Shaping a minibinder against RlpA

A tyrosine in a loop between a proline and an alanine is the landmark of this site on RlpA, an endolytic peptidoglycan transglycosylase from Pseudomonadota. The minibinder has 92 residues and meets the target with a helix and three strands. Every structure and outcome described here is a computed prediction, and none has been tested by experiment.

The target sequence is MISGARLALFALAAAACVTASGVEARSAVRAQAGVASWYGPGFHGRTTANGERFNTHALTAAHRTLPFGTKVRVTNNSNGRSVVVRINDRGPYAGGRVIDLSNASARSIGLSGLAKVSLARM

The starting binder sequence is MSKEEEKELEKVFDEMEKDIIEEAKKYKNPKSYNVLLRIKDSKGKYLNNTMEAKAVSKKEIERHFEKYKKKILEILGPDAEIELFITPIENQ

Modelled complex:
């Protein structure tokens, strides 16, 4: 649990945002927390699950279930930095992990190994 | 891949990671590695699994992988293709 108060706050913020904007409400409903990892450089040029070639410099990620093309804001919970990635691959399937980031995506949020992140679907 | 196959695969990946972690405890200063398993299932669809592993060498991780490769093929069928990518992690 990131925080029980945080979950309640998201619900309240989502309700409030319906009157001004639906964007935060959609993000709060689709929020996910877990552990992120990242691809090594050796995968560059290989084919991802959606059929495109992996570019270690592009802002992309793997997720088990989100549709390919989905934009996700990934926040590193330790430093608050975030990046928006496009889902183009499938996985991870182990260890409480929720997302695997490209090298560029990981570096942009200061991720240097496994780290706890929060995901918000855009 | 079916939900049953996915569930069994998760068990195999968790077991493999656990074995690597236990082996690493035998060493004082194992190195950290990013490990990516790339899998193409029998329908030609790709999926990946990553882990952070501590080990004395890439060869140690490769030995663990060979042990579990047969289990993965039993779940996904003999036509599945499995590749392993191992990269040292400089910033731990």

The binder's first helix rests against the landmark, target Tyr93, while its strands extend toward target Tyr39 and Phe43. Each step makes one replacement in the parent sequence, the best design so far, and is judged against that parent.

The first step changes binder asparagine 49 to glutamine. Asn49, in the second strand, touches target Tyr93 and hydrogen bonds to the backbone of Tyr93 and Ala94. For this variant, predicted affinity rises sharply, and it becomes the parent sequence. Gln49 keeps those bonds and now lies against target Pro92 and Ala94. Its extra methylene probably lets it cover more of the loop while the amide still reaches the backbone.

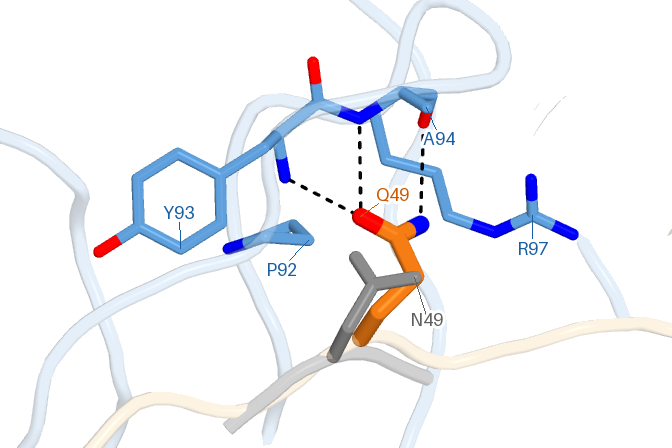
Asparagine 49 to glutamine, with the old side chain in gray, the new in orange, and target Pro92, Tyr93, Ala94 and Arg97 in blue. Dashes in these pictures mark polar contacts in a single prediction; a bond that most other predictions lack is treated as absent in the text.

The next step changes binder leucine 36 to isoleucine. Leu36, in the first strand, contacts the rings of target Tyr39 and Phe43. When isoleucine is introduced, modelled binding declines steeply. Ile36 reaches both rings, but hydrogen bonds from binder Asn34 to target Ser37 and from binder Thr50 to target Arg97 disappear. Branching next to the backbone may shift the way the strands sit.

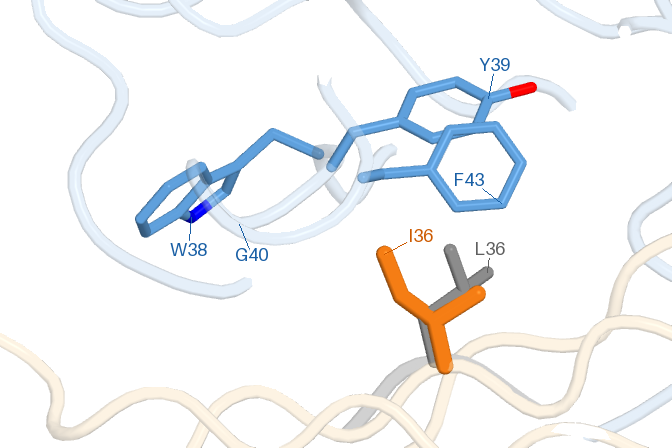
Leucine 36 to isoleucine, near target Tyr39 and Phe43.

Nearby, binder asparagine 34 is changed to isoleucine. Asn34 touches target Trp38 and hydrogen bonds to Ser37 and the backbone of Trp38 and Tyr39. Computationally, this binder compares unfavorably with the parent. Ile34 retains the Trp38 contact, but a hydrocarbon side chain cannot replace the amide's hydrogen bonds, which likely explains the loss.

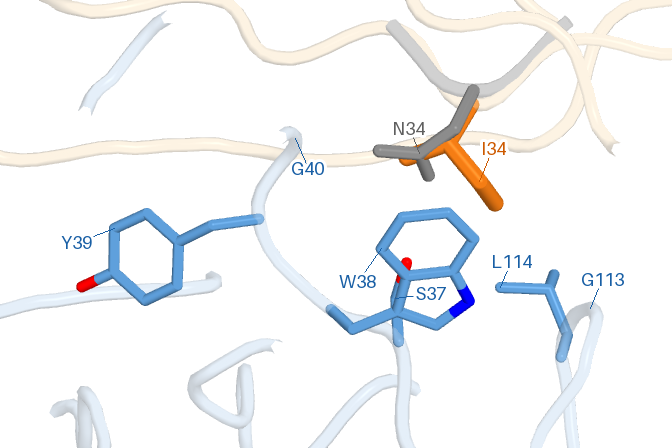
Asparagine 34 to isoleucine, near target Ser37, Trp38 and Tyr39.

In the second strand, binder tyrosine 46 is changed to arginine. Tyr46 lies against target Thr47 and Ala49. The predicted affinity improves, and the parent sequence now carries Arg46 along with Gln49. Arginine keeps both contacts and adds target Thr48. It forms no salt bridge, so the benefit may come from a long, flexible side chain following this stretch more closely than a rigid ring.

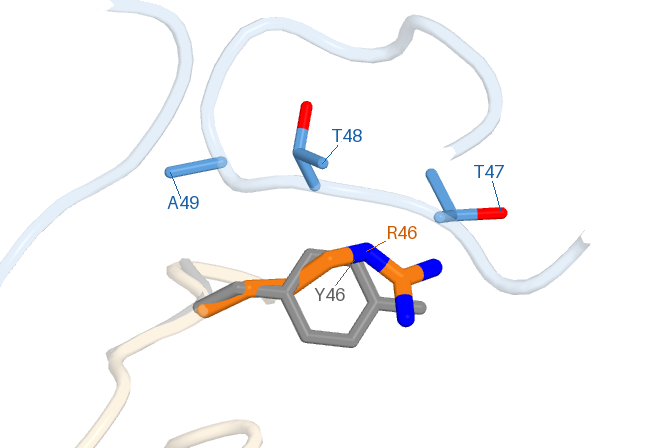
Tyrosine 46 to arginine, beside target Thr47, Thr48 and Ala49.

In the first helix, binder glutamate 17 is changed to serine. Glu17 forms a salt bridge with target Arg97. The change seems to hurt predicted binding badly. Ser17 makes no lasting contact with the target. Short and uncharged, it cannot pair with the arginine, and the helix presumably loses an anchor.

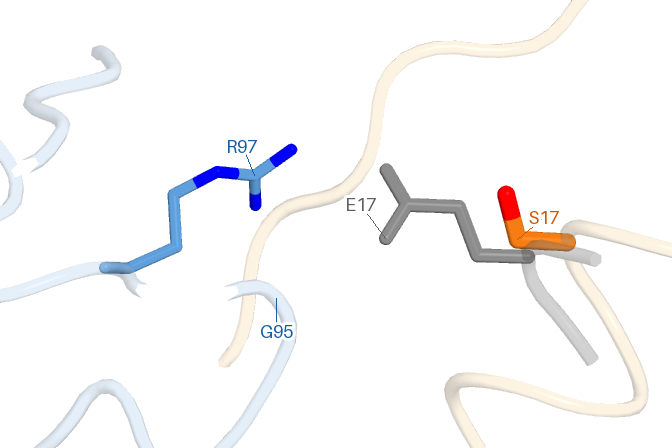
Glutamate 17 to serine, near target Gly95 and Arg97.

Another step changes binder asparagine 48 to isoleucine. Asn48, in the second strand, touches target Tyr39, hydrogen bonds to Asp100 and pairs backbone to backbone with Arg90. Computed affinity stays about level, and the parent is retained. Ile48 preserves the backbone pairing and contacts target Tyr39, Phe43, Ala62, Asp89 and Asp100. This broader packing may offset the loss of the Asp100 hydrogen bond and of a salt bridge between binder Arg38 and target Asp89.

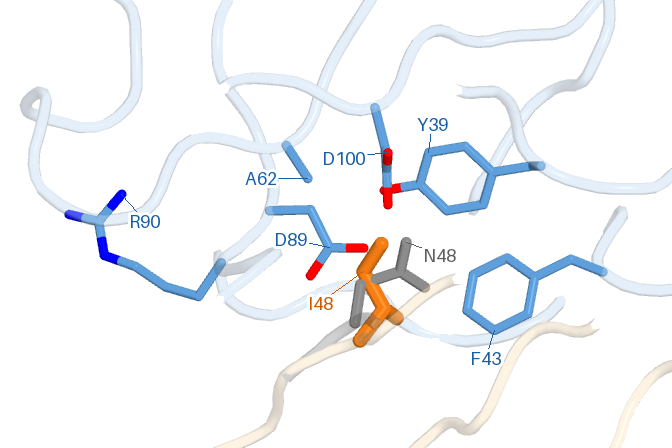
Asparagine 48 to isoleucine, among target Tyr39, Phe43, Ala62, Asp89 and Asp100.

Binder leucine 36, the partner of target Tyr39 and Phe43, is next changed to threonine. With this replacement in the parent, predicted binding drops heavily. Thr36 only grazes target Trp38, Tyr39 and Gly40, and the same neighboring hydrogen bonds break as with isoleucine. Threonine shares that early branching and is also smaller and more polar, so it is probably a poor match for the aromatic patch.

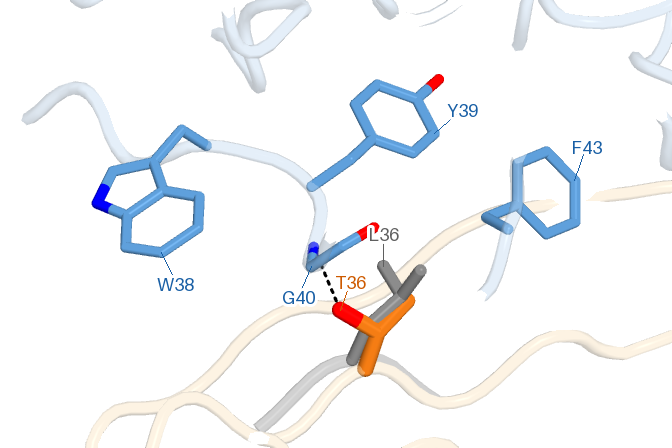
Leucine 36 to threonine, near target Trp38, Tyr39, Gly40 and Phe43.

Binder asparagine 34, which bonds to target Ser37 and the Trp38 backbone, is then changed to aspartate. In the computation, this variant binds far less well than the parent. Asp34 is left touching target Gly40, and binder Leu36 loses Tyr39. Aspartate has nearly the same shape as asparagine, but it is charged and its side chain cannot donate a hydrogen bond. Together with the isoleucine result, this suggests that the position needs a neutral amide.

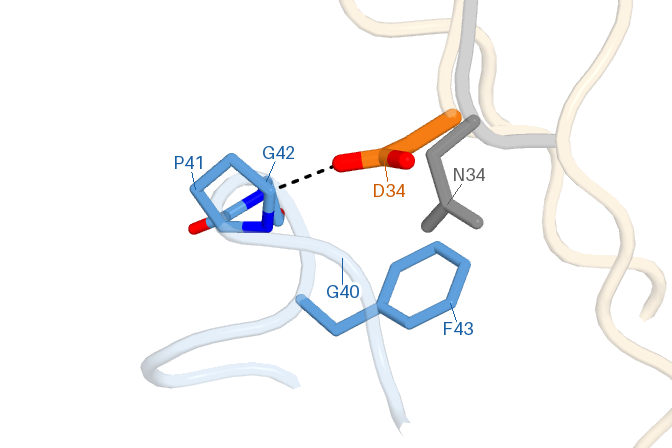
Asparagine 34 to aspartate, near target Gly40, Pro41 and Phe43, with the old binder laid onto the new pose.

Further along the first strand, binder arginine 38 is changed to tryptophan. Arg38 rests on target Phe43, hydrogen bonds to the Thr47 backbone and forms a salt bridge with Asp89. The modelled affinity declines greatly. The new ring contacts target Phe43, Arg46 and Thr47, but makes neither polar interaction. Added surface contact apparently does not compensate for losing them.

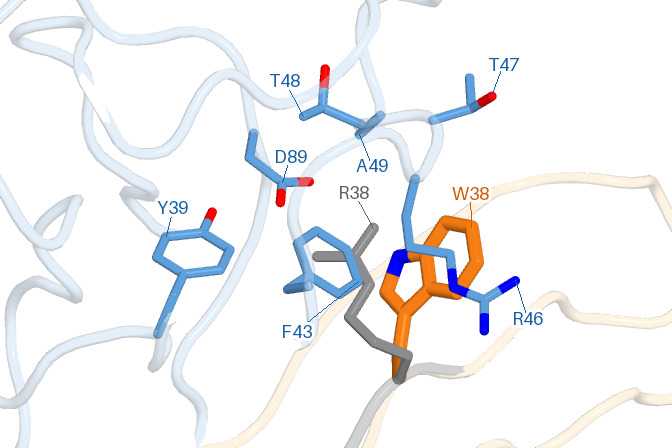
Arginine 38 to tryptophan, near target Phe43, Arg46, Thr47 and Asp89.

The following step changes binder methionine 51 to glutamine. Met51, in the second strand, only brushes target Arg97. The replacement appears to do considerable harm to predicted binding. Gln51 gains a hydrogen bond to Arg97, but binder Thr50 loses one to that residue, and binder Gln49 slips off target Pro92 and Ala94. The new bond may come at the cost of a better arrangement around it.

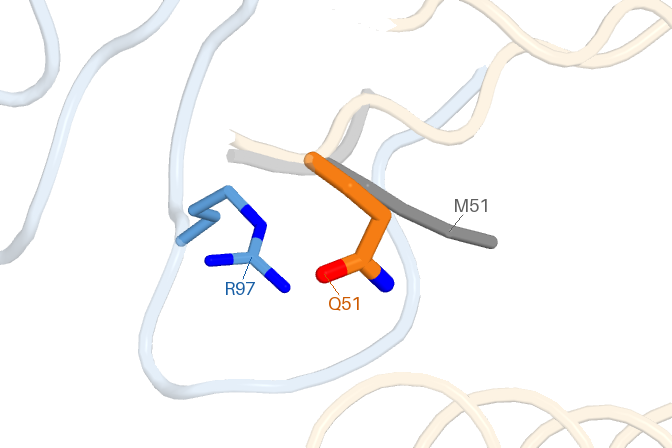
Methionine 51 to glutamine, beside target Arg97, with the old binder laid onto the new pose.

Next door, binder glutamate 52 is changed to tyrosine. Glu52 lies against target Leu114. Expected affinity remains level with the parent, which is kept. Tyr52 makes the same contact, suggesting that this position depends little on charge or on having a ring.

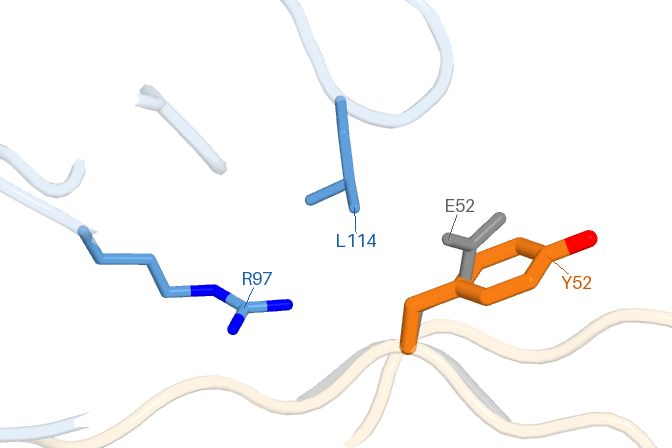
Glutamate 52 to tyrosine, near target Arg97 and Leu114.

Binder arginine 46, which spans target Thr47, Thr48 and Ala49, is now changed to isoleucine. Once this replacement is introduced, computed binding weakens markedly. Ile46 reaches only Ala49, and binder Arg38 loses its salt bridge to target Asp89. Isoleucine is probably too short to cover the stretch.

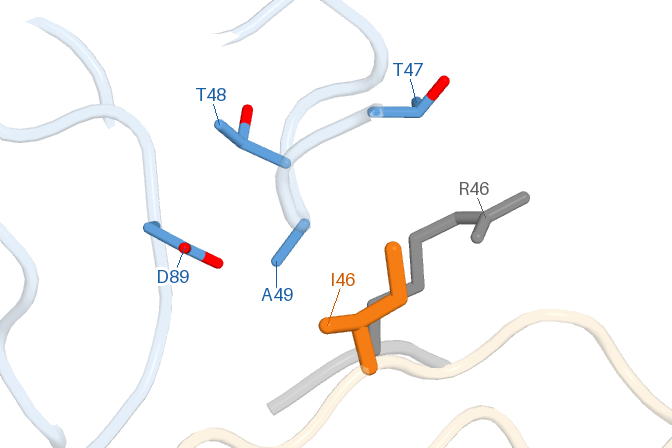
Arginine 46 to isoleucine, near target Thr47, Thr48, Ala49 and Asp89.

Binder asparagine 48, in contact with target Tyr39, Arg90 and Asp100, is changed to tyrosine. The resulting binder is predicted to compare very unfavorably with the parent. No reliable pose emerges, so new contacts cannot be assigned. Since isoleucine is tolerated, the likely difficulty is fitting a large ring into an enclosed space.

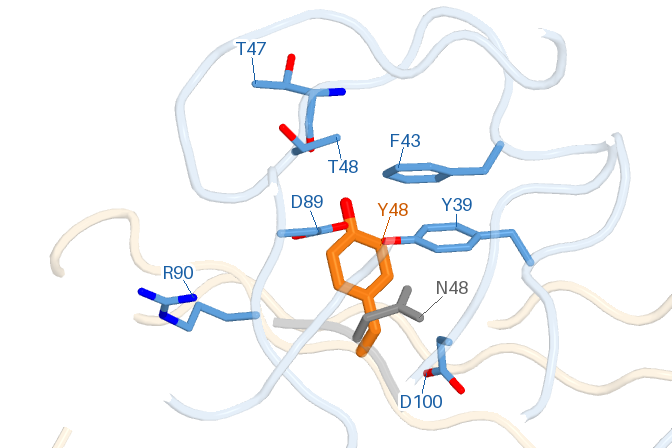
Asparagine 48 to tyrosine, near target Tyr39, Phe43, Arg90 and Asp100, with the variant laid onto the parent's pose.

In the same strand, binder threonine 50 is changed to tyrosine. Thr50 hydrogen bonds to target Ser37, Arg97 and Asp100 and fits against Ser37 and Asp100. For this variant, predicted affinity falls steeply, and the binder's placement becomes uncertain. Tyrosine also has a hydroxyl, but carries it much farther from the backbone, so it probably crowds the site and overshoots these partners.

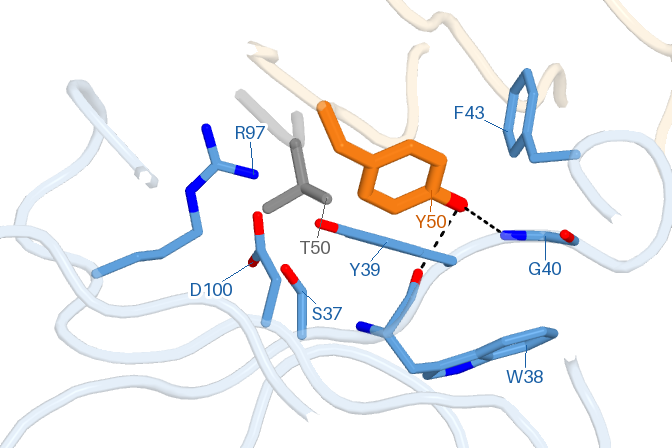
Threonine 50 to tyrosine, near target Ser37, Arg97 and Asp100.

Binder arginine 38, which links target Phe43, Thr47 and Asp89, is changed to phenylalanine. The change seems to damage modelled binding severely, and the complex has no dependable arrangement. A phenyl ring could in principle pair with Phe43, but like tryptophan it lacks the positive charge that presumably secures Asp89.

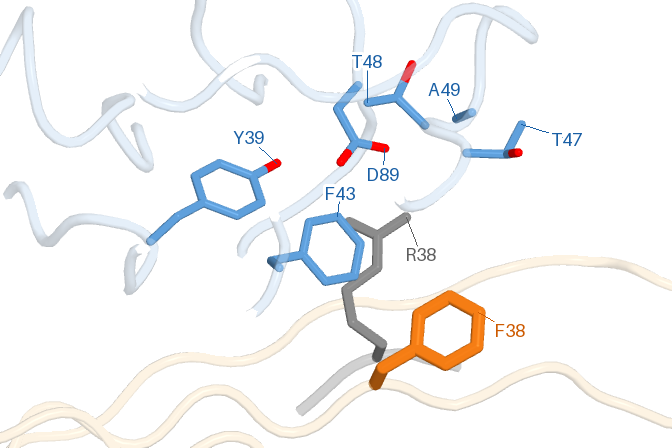
Arginine 38 to phenylalanine, near target Phe43, Thr47 and Asp89.

The same binder arginine 38, with its ring contact, hydrogen bond and salt bridge, is then changed to isoleucine. Predicted affinity falls far below that of the parent, again without a trustworthy pose. Because a compact side chain fares poorly just as the rings do, bulk alone is an unlikely cause. What all three lack is arginine's charged, hydrogen bonding tip.

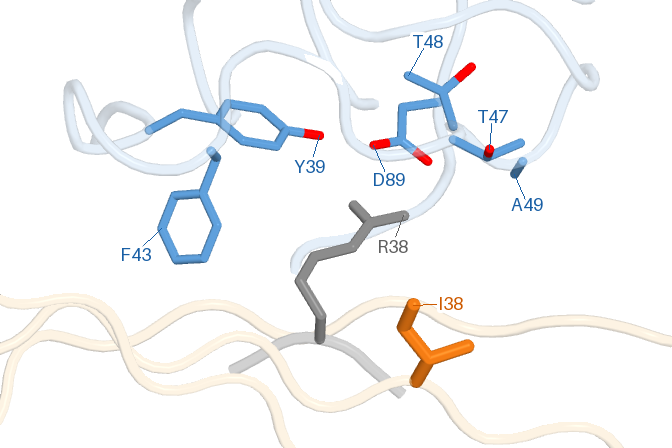
Arginine 38 to isoleucine, near target Phe43, Thr47 and Asp89.

Binder arginine 46, lying along target Thr47 to Ala49, is changed to lysine. With lysine in place, computed binding declines. Lys46 keeps the positive charge but touches only Ala49. Charge is thus apparently not enough, and arginine's reach and broad guanidinium group may be what let it alone, of the residues tried, contact Thr48.

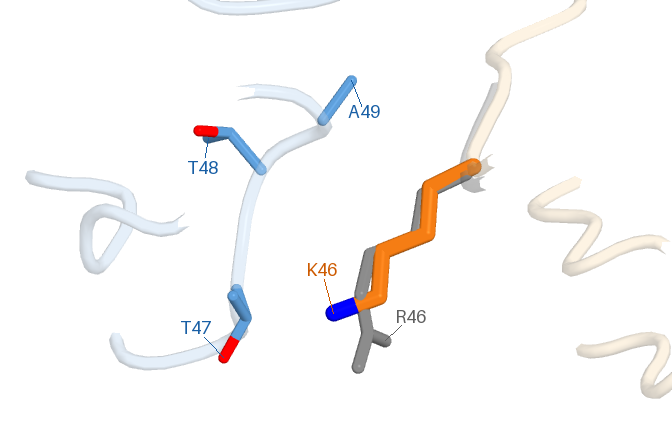
Arginine 46 to lysine, beside target Thr47, Thr48 and Ala49.

Binder leucine 36, set against target Tyr39 and Phe43, is changed to proline. Computationally, this variant binds much less favorably than the parent. Pro36 keeps only Phe43, and the bonds from binder Asn34 to target Ser37 and binder Thr50 to target Arg97 are lost once more. Proline suits strands poorly, and the recurring losses suggest that leucine's shape helps position its neighbors.

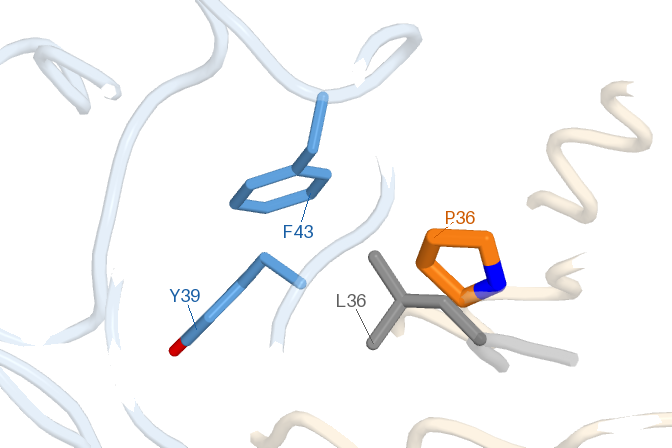
Leucine 36 to proline, beside target Tyr39 and Phe43.

Binder asparagine 48, which touches target Tyr39 and bonds to Arg90 and Asp100, is changed to glutamate. The expected affinity declines sharply, and no convincing pose is found. Glutamate would bring a negative charge close to target Asp89 and Asp100, so repulsion is a plausible cause. The pocket appears to accept compact, neutral side chains, whether polar or not.

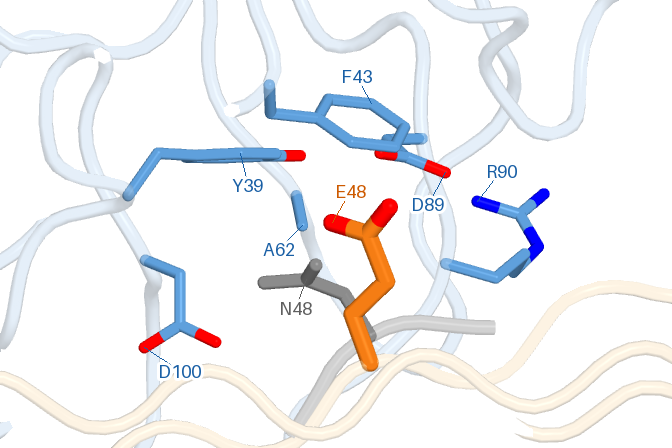
Asparagine 48 to glutamate, near target Tyr39, Asp89 and Asp100, with the variant laid onto the parent's pose.

The best design carries two replacements, asparagine 49 to glutamine and tyrosine 46 to arginine. It is predicted to bind far better than the starting design, and its interface is modelled with confidence.

Its sequence is MSKEEEKELEKVFDEMEKDIIEEAKKYKNPKSYNVLLRIKDSKGKRLNQTMEAKAVSKKEIERHFEKYKKKILEILGPDAEIELFITPIENQ

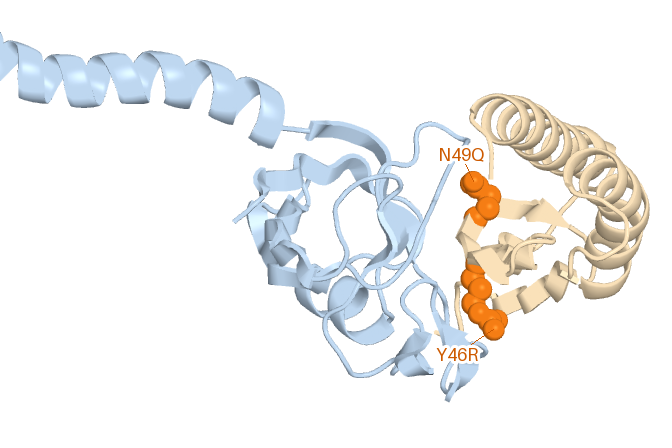
The whole final complex, with the target in pale blue, the binder in pale orange and the side chains that differ from the start as orange spheres.

Against this target, the predictions favor a second strand with glutamine at binder position 49 to fit the loop around target Tyr93, and arginine at 46 to lie along target Thr47 to Ala49. Binder position 48 does best with a compact, neutral residue, and 50 with a small hydroxyl-bearing one among target Ser37, Arg97 and Asp100. In the binder's first strand, the preferred residues are asparagine at 34 for target Ser37 and Trp38, leucine at 36 for Tyr39 and Phe43, and arginine at 38 for Asp89. The helix is best left with glutamate at 17 facing target Arg97. Binder position 52 accepts glutamate or tyrosine, while 51 favors methionine over glutamine despite its faint contact.

The predictions argue against removing either of those salt bridges, placing large rings at binder positions 48 or 50, or adding negative charge at 34 or 48. They also disfavor shorter side chains at 46, and beta branching or proline at 36. Even a close chemical relative can be costly here, and a new contact is best judged together with the neighboring contacts it displaces.